The site poses a mixed chemical problem. One part is a helix face lined with small and apolar side chains, another is a turn containing glycine and proline, and a third is a threonine-rich loop beside an arginine. A binder has to cover the greasy patches without burying polar groups that are left unpaired. The target is the YCII-related domain-containing protein from Anaerolineae, and the binder is a nanobody, a single antibody domain that makes contact through three loops, CDR1 to CDR3. Structures and outcomes alike are computed, and no experiment has yet checked any of them.

Target sequence: MPAGRICWGCGSKPLLKKVSGTASNRVSGDKPVSEIKYFTYVIHPTRPAMLTEGPTPQEAEIISNHFDYLKALVDQGVGIFVGRTLTTDEHTFGITVFQADSEEAAREIMNGDPAVIAGVMRAELFPFKIVLAGKIP

Starting nanobody sequence: EVKLVESGGGLVQPGGSLRLSCAASGSGSYMFTMGWYRQTPGKQRDLVADISSYGRTNYGDSVKGRFTISRDNTKNTVYLQMNSLKPEDTAVYYCYGESFSEEEYWGQGTQVTVSS

A model of the two together, with the target as the first chain:
Amino acid sequence: MPAGRICWGCGSKPLLKKVSGTASNRVSGDKPVSEIKYFTYVIHPTRPAMLTEGPTPQEAEIISNHFDYLKALVDQGVGIFVGRTLTTDEHTFGITVFQADSEEAAREIMNGDPAVIAGVMRAELFPFKIVLAGKIP
Amino acid sequence: EVKLVESGGGLVQPGGSLRLSCAASGSGSYMFTMGWYRQTPGKQRDLVADISSYGRTNYGDSVKGRFTISRDNTKNTVYLQMNSLKPEDTAVYYCYGESFSEEEYWGQGTQVTVSS
Repeated sequence: MPAGRICWGCGSKPLLKKVSGTASNRVSGDKPVSEIKYFTYVIHPTRPAMLTEGPTPQEAEIISNHFDYLKALVDQGVGIFVGRTLTTDEHTFGITVFQADSEEAAREIMNGDPAVIAGVMRAELFPFKIVLAGKIP
Repeated sequence: EVKLVESGGGLVQPGGSLRLSCAASGSGSYMFTMGWYRQTPGKQRDLVADISSYGRTNYGDSVKGRFTISRDNTKNTVYLQMNSLKPEDTAVYYCYGESFSEEEYWGQGTQVTVSS
């Protein structure tokens, strides 16, 4: 398998529950509650030939750091899932769905990605709603 | 067309070492993942080890700690260092390559025999 699969629902991170309209009804041993907000950022390679002709040594290092960044987000319970298309044309993208307290916080997460910082990937942030989630077979 | 060419197989005594190499050549021969599978007669091919072009590795449980995979992206070549070889490592070892789009490529195989 290339760069490892992302396992939805693996580990201790639960799929976030719908909030039924008041924060007062959702109490656990967790931190004080606000409504959970989801975001996604979508990345595209700035040099598409990286995918078909291979990375430069610098690109390989940056993408390795990028993977570690995404893995840390997932391990911390911030990242919900990470995936990529299996295409190599101009429609190729990667996607990171995650939670954050605000659009400002979400943008800091996107802009903290080593691939975005180094310009190996360009990125765009969107507010996001998880409408349905299935099990990964 | 893409070709994967293996080398380095052979006969070795238990406890010995071998180093396998596999070079990918041809137009579009960059492989996102390269690695090795092995097969004994009558069984399916099993993952031995693989490595991405970004340096991420996976190992089969039976070879962890004894085998080391590496690659040289500039030579489009993957290497498998096999140490502390056991008779159960006897198999045909196939080079494996996978494009970014997960198109699979296989070498013709090289025999490794561990016997006294």

Residues are numbered sequentially along each chain as shown, not by an antibody scheme. Each design below is compared with the running best, which at first is the starting nanobody.

The first design carries the replacement Y54V in CDR2. In the starting nanobody, Y54 packs against the target's A60, on the helix. The design is inferior by the score, so the start remains the running best. V54 reaches A60, I63 and S64, but the pose shifts, and the binder's Y30 loses the target's L51 and T52. The weakened CDR1 contact may outweigh what the small valine gains.

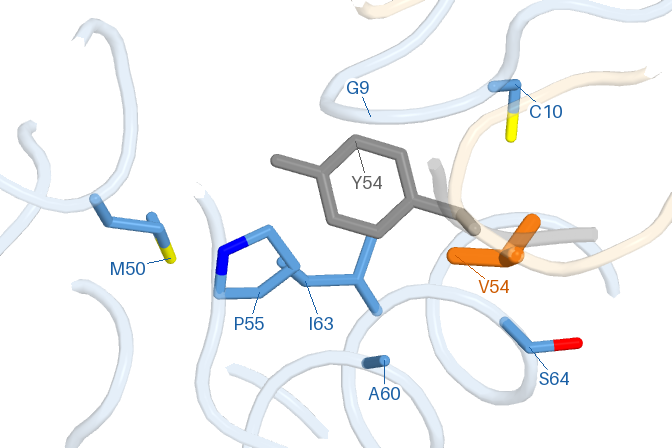
Close-up of Y54V, with the old side chain in gray, the new one in orange and target residues, including A60, I63 and S64, in blue. Dashes in these pictures mark polar contacts in a single prediction; the description keeps to bonds found in a majority of the models.

The next design pairs two CDR3 replacements, F100Y and S101I. F100 lies against the target's L51, R84, T87 and T88, and its backbone hydrogen-bonds to R84. The side chain of S101 hydrogen-bonds to the backbone of L86. Predicted affinity rises, and this design becomes the running best. Y100 keeps every contact of F100, while I101 gives up the hydrogen bond and packs on L86 and T87. Apolar contact from isoleucine probably suits L86, though the pair was not separated. In this new running best, Y54 touches I63 and S64 as well as A60.

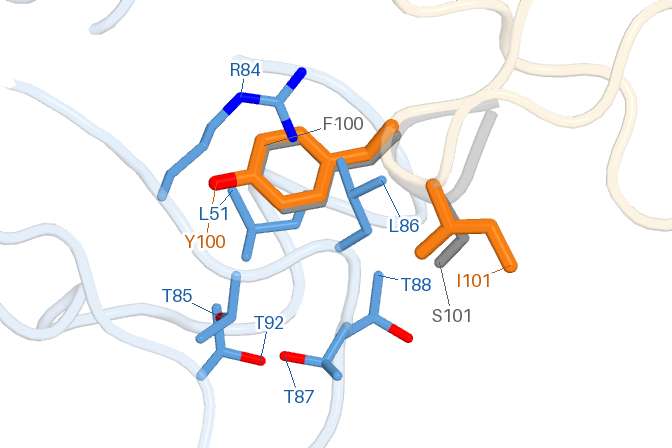
Close-up of F100Y and S101I near the target's L51, R84, L86, T87 and T88.

Y54N and I101V come together in the following design. Y54 covers the target's A60, I63 and S64, and I101 covers L86 and T87. The pair is predicted to impair binding severely, and the running best stays. N54 now packs only on S64 and hydrogen-bonds to N65 and D68, while V101 merely grazes R84 and T88. The pose moves, costing Y30 its contact with T52 and S53 its contact with P55. Asparagine is polar and offers little to A60 and I63, which may be part of the problem, but the shares of the two replacements are unknown.

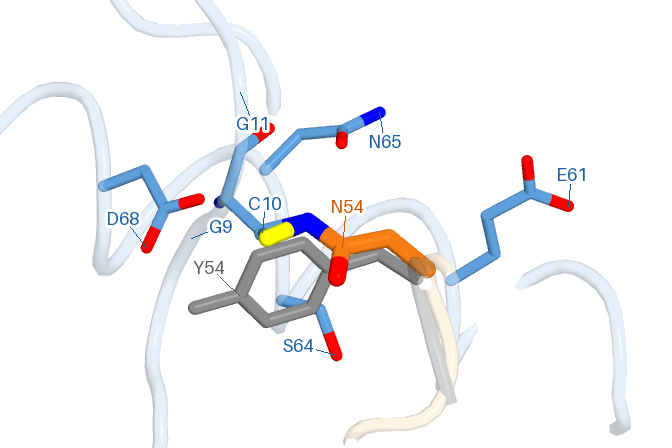
Close-up of Y54N, with the old binder laid onto the new pose, near the target's S64, N65 and D68.

D50T changes a CDR2 residue with no steady contact to the target. By the score the design is level with the running best, which is kept. T50 has no steady contact either, so removing this negative charge appears to matter little here.

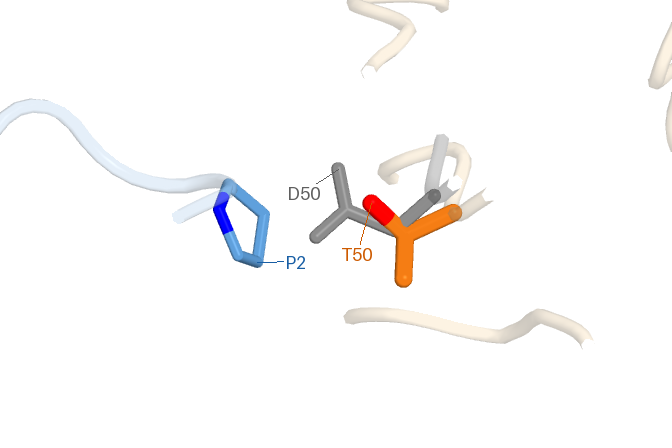
Close-up of D50T, with the target's P2 drawn.

Four replacements arrive at once in the next design: S53L, Y54I, Y100V and I101F. In the running best, S53 touches the target's P55, Y54 the helix residues A60, I63 and S64, Y100 the L51, R84, T87 and T88 cluster, and I101 the L86 and T87 pair. Predicted affinity falls steeply, and the running best is unchanged. The model does not place this variant reliably, so there are no new contacts to read. Losing two aromatic rings together could contribute, but no single replacement can be blamed.

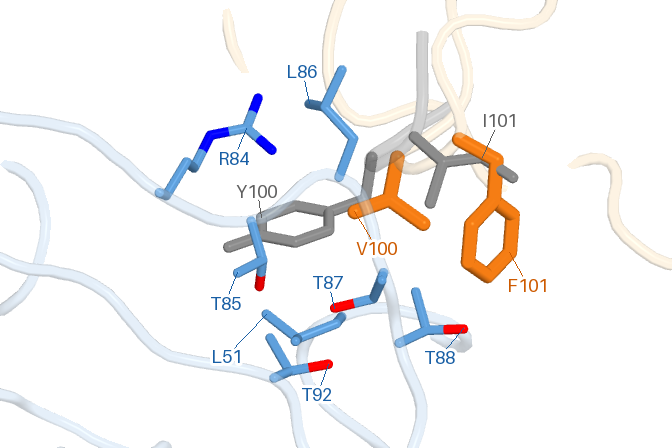
Close-up of Y100V and I101F, with the variant laid onto the earlier design's pose, near the target's L51, R84, L86, T87 and T88.

Y54W is tried alone. Y54 sits on the target's A60, I63 and S64. The design is superior by the score and becomes the running best. W54 rests on the same three residues, while the binder's R56 loses a hydrogen bond to the backbone of S64. The larger aromatic surface of tryptophan probably suits this largely apolar helix face.

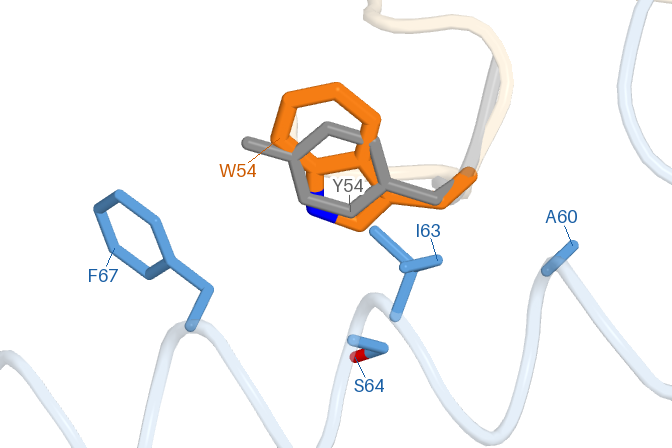
Close-up of Y54W near the target's A60, I63, S64 and F67.

Another design combines F32L, R56V, Y100F and I101K. F32, in CDR1, only brushes the target's R84, and R56 packs on F67. Y100 spans L51, R84, T87 and T88, and I101 covers L86 and T87. The set is predicted to impair binding badly, so it is not carried forward. Without a dependable pose, the new contacts are unknown. Lysine places a charge where I101 had apolar contact, a plausible cost that cannot be separated from the other three.

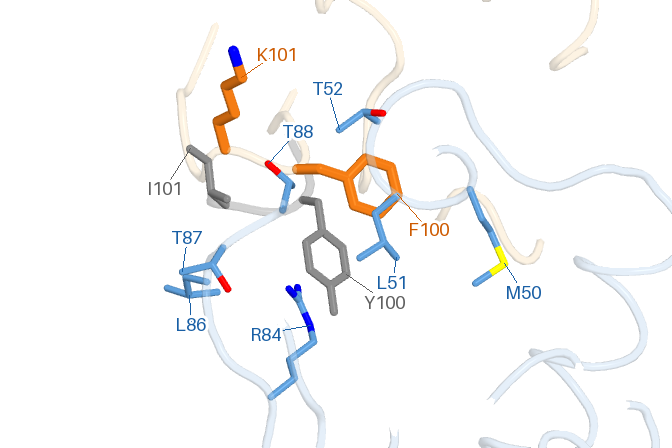
Close-up of Y100F and I101K, with the variant laid onto the earlier design's pose, near the target's L51, R84, L86, T87 and T88.

Y100E tests the same CDR3 position by itself. Y100 packs on the target's L51, R84, T87 and T88, with a backbone hydrogen bond to R84. By the score the design is far inferior, and the running best holds. E100 keeps the backbone bond and forms a salt bridge with R84, yet it packs only on L51 and T88, and the pose shifts. The new charge pairing apparently does not repay the lost aromatic packing.

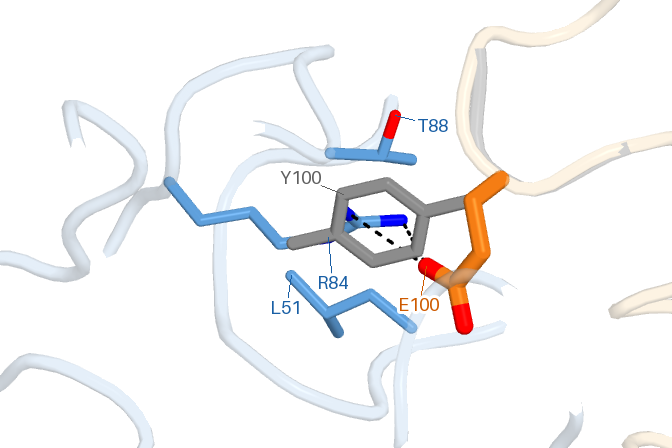
Close-up of Y100E, with the old binder laid onto the new pose, near the target's L51, R84 and T88.

Y30A and Y100G shorten two tyrosines together. Y30, in CDR1, lies along the target's L51, T52, E53, G54 and P55, while Y100 holds L51, R84, T87 and T88. Predicted affinity drops sharply, leaving the running best in place. No trustworthy pose emerges. Both replacements remove an aromatic side chain, which probably strips contact from two regions at once, though their separate effects are not known.

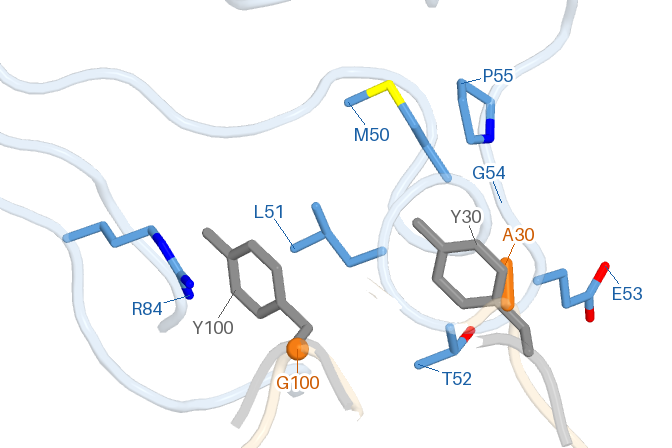
Close-up of Y100G and Y30A, with the variant laid onto the earlier design's pose, near the target's L51, T52, E53, P55 and R84.

Y30F and I101R form the next pair. Y30 covers the target's L51 through P55, and I101 packs on L86 and T87. The design is inferior by the score and is set aside. F30 keeps T52, E53, G54 and P55 but loses L51, while R101 reaches L86, T87 and T88, and Y100 adds T92. A charged side chain beside L86 may cost more than its extra contact returns, but F30 could also contribute.

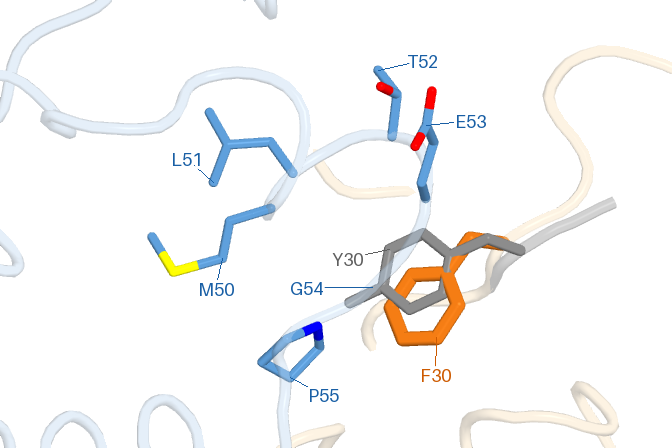
Close-up of Y30F near the target's L51, T52, E53, G54 and P55.

In CDR2, S53V is combined with R56Y. S53 touches the target's P55, and R56 packs on F67. The design is predicted to bind far less well, and the running best remains. V53 still meets P55, but Y56 gives up F67 for a hydrogen bond to S64. The pose shifts, F32 moves onto L51 and P55, and Y30 loses its packing on T52. The loss of apolar contact at F67 may contribute, with no way to weigh it against S53V.

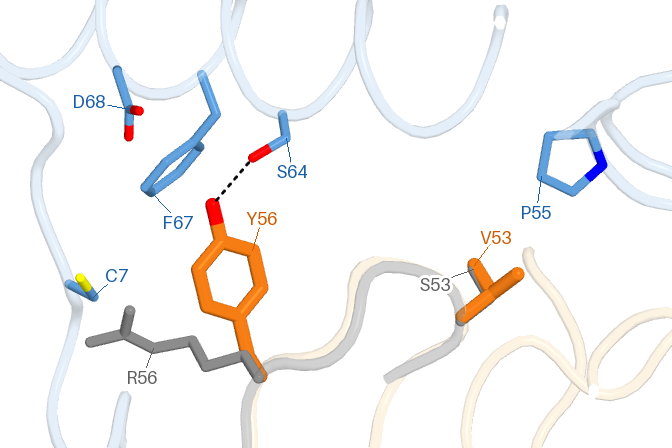
Close-up of R56Y and S53V, with the old binder laid onto the new pose, near the target's P55, S64, F67 and D68.

The next design brings Y30W, S53P, W54Y and R56Y. Y30 runs along the target's L51 to P55, S53 meets P55, W54 covers A60, I63 and S64, and R56 packs on F67. By the score it falls far behind, and the running best is kept. W30 retains only G54 and P55, P53 has no steady contact, and Y54 touches I63 and F67. Y56 packs on F67 and K71 and hydrogen-bonds to D68. In the shifted pose, larger rings at positions 30 and 56 do not preserve the old footprint, and the four effects stay entangled.

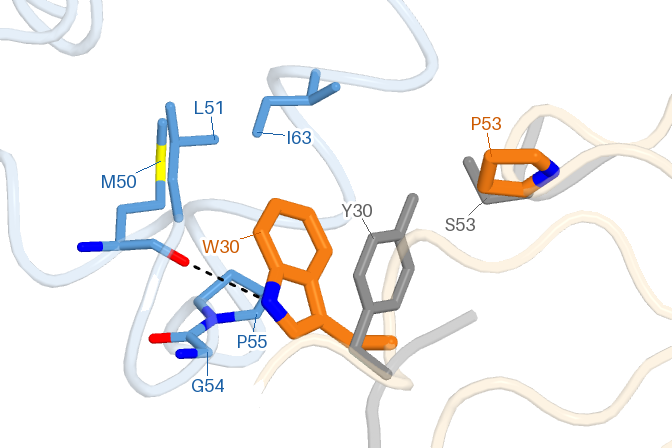
Close-up of Y30W and S53P, with the old binder laid onto the new pose, near the target's L51, G54, P55 and I63.

S53I is a single replacement at the serine that touches the target's P55. Predicted affinity falls heavily, and the running best stands. I53 still packs on P55, F32 gains L51, and Y30 exchanges its packing on T52 for a bond between backbones. Isoleucine is much bulkier than serine and may disturb the neighboring CDR1, but these modest changes do not fully explain so large a drop.

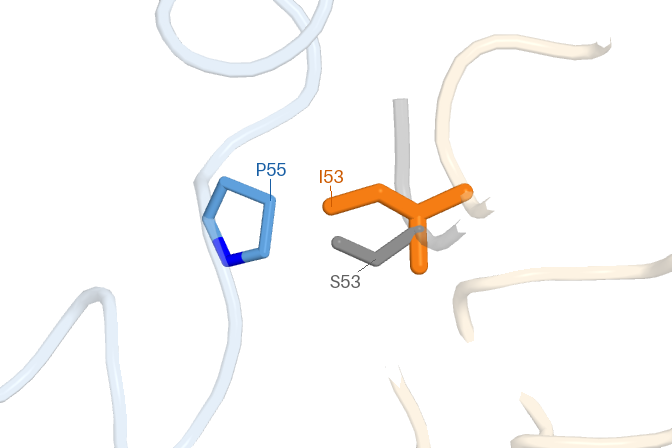
Close-up of S53I near the target's P55.

I101L swaps one apolar side chain for another of the same size, where I101 packs on the target's L86 and T87. The design is far inferior by the score, so I101 is retained. The model gives no reliable placement for L101. The two side chains differ in where they branch, so shape may matter here, but no contacts are available to confirm it.

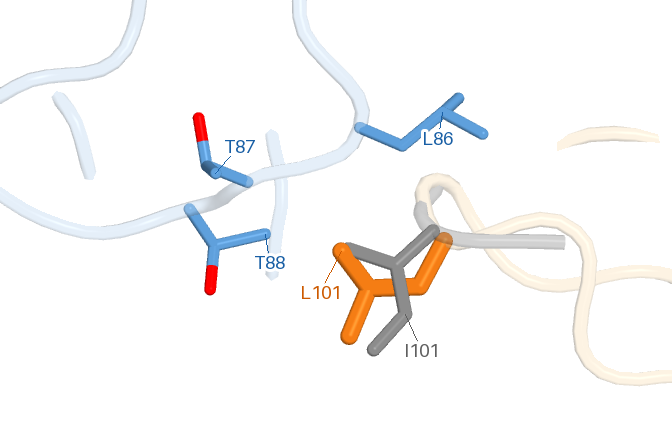
Close-up of I101L near the target's L86, T87 and T88.

S52A, W54Y, R56S and Y100F are made together. S52 has no steady contact, W54 covers the target's A60, I63 and S64, R56 packs on F67, and Y100 holds L51, R84, T87 and T88. The combination is predicted to impair binding strongly and is dropped. Its pose is too uncertain to interpret. Serine is much shorter than arginine and may leave F67 uncovered, but that is only one of four possible causes.

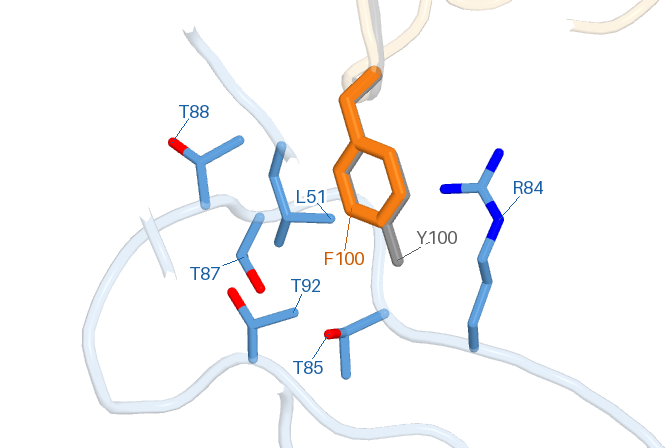
Close-up of Y100F near the target's L51, R84, T87, T88 and T92.

Y100R and I101T alter the center of CDR3. Y100 packs on the target's L51, R84, T87 and T88, and I101 on L86 and T87. Predicted affinity falls, and the running best does not change. R100 keeps L51, R84 and T88 and hydrogen-bonds to the backbone of T87, while T101 still touches L86 and T87. Most contacts survive, but R100 sets a positive charge close to the target's own R84, a likely penalty.

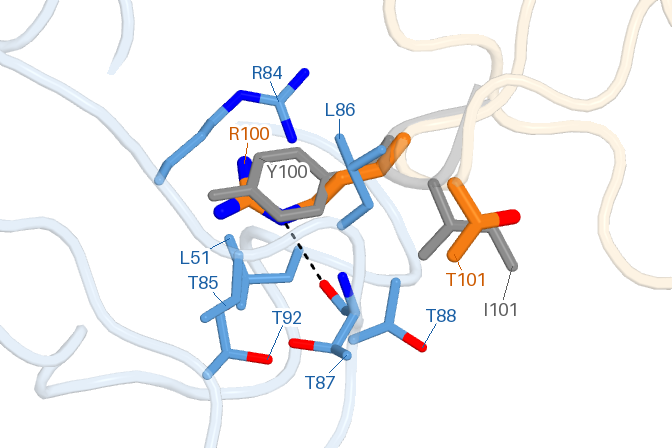
Close-up of Y100R and I101T near the target's L51, R84, L86, T87 and T88.

Another design joins Y30F, F32D, D50T and N58D. Y30 covers the target's L51 through P55, F32 barely reaches R84, and neither D50 nor N58 has a steady contact. The design is predicted to improve binding and becomes the running best. F30 keeps T52, E53, G54 and P55 but not L51, D32 still only skims R84, and T50 and D58 remain without steady contact. The negative charge of D32 near positive R84 may help, but the contacts do not show which replacement matters.

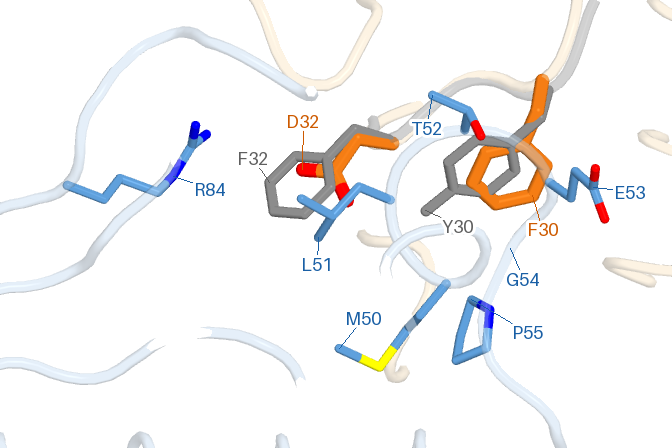
Close-up of Y30F and F32D near the target's L51, T52, E53, P55 and R84.

This is the best design overall, ranked far above the starting nanobody, and its interface is modelled with confidence.

Final nanobody sequence: EVKLVESGGGLVQPGGSLRLSCAASGSGSFMDTMGWYRQTPGKQRDLVATISSWGRTDYGDSVKGRFTISRDNTKNTVYLQMNSLKPEDTAVYYCYGESYIEEEYWGQGTQVTVSS

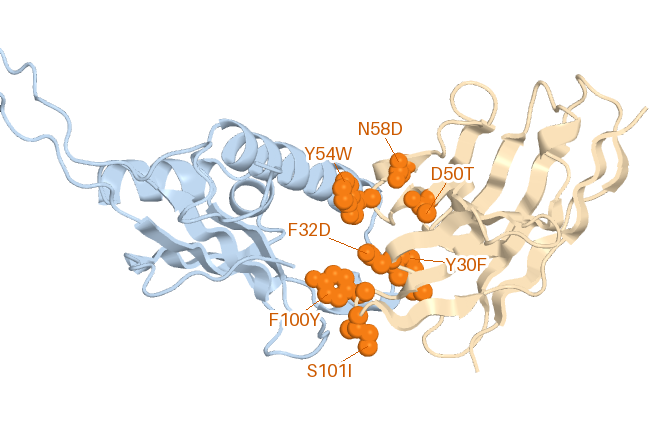
The whole final complex, with the target in pale blue, the binder in pale orange and the side chains that differ from the start as orange spheres.

For this target, the predictions favor a broad aromatic side chain at position 54, over the helix residues A60, I63, S64 and F67. Tryptophan ranks above tyrosine there when changed alone, and valine ranks below tyrosine. At position 100, an aromatic ring against L51, R84, T87 and T88 is favored. Glutamate alone is strongly disfavored despite its salt bridge, and arginine, valine and glycine appear only in losing combinations. Whether tyrosine beats phenylalanine there is unresolved.

Position 101 favors isoleucine against L86 and T87. Even leucine alone does far worse, while charged or smaller replacements lose only in company. Position 53 favors small serine beside P55: isoleucine alone is costly, and valine, leucine and proline all sit in losing groups. Position 30 accepts tyrosine or phenylalanine along T52 to P55, whereas alanine and tryptophan come with losses. Arginine at 56, packed on F67, is worth keeping, although its replacements were never tested alone. E102, which packs on L86, was never varied.

Away from the main contacts, D50T is neutral alone, and D32 and D58 are supported only as part of a group. The predictions advise against trading apolar or aromatic contact for charge at the center of CDR3, and against adding bulk at position 53.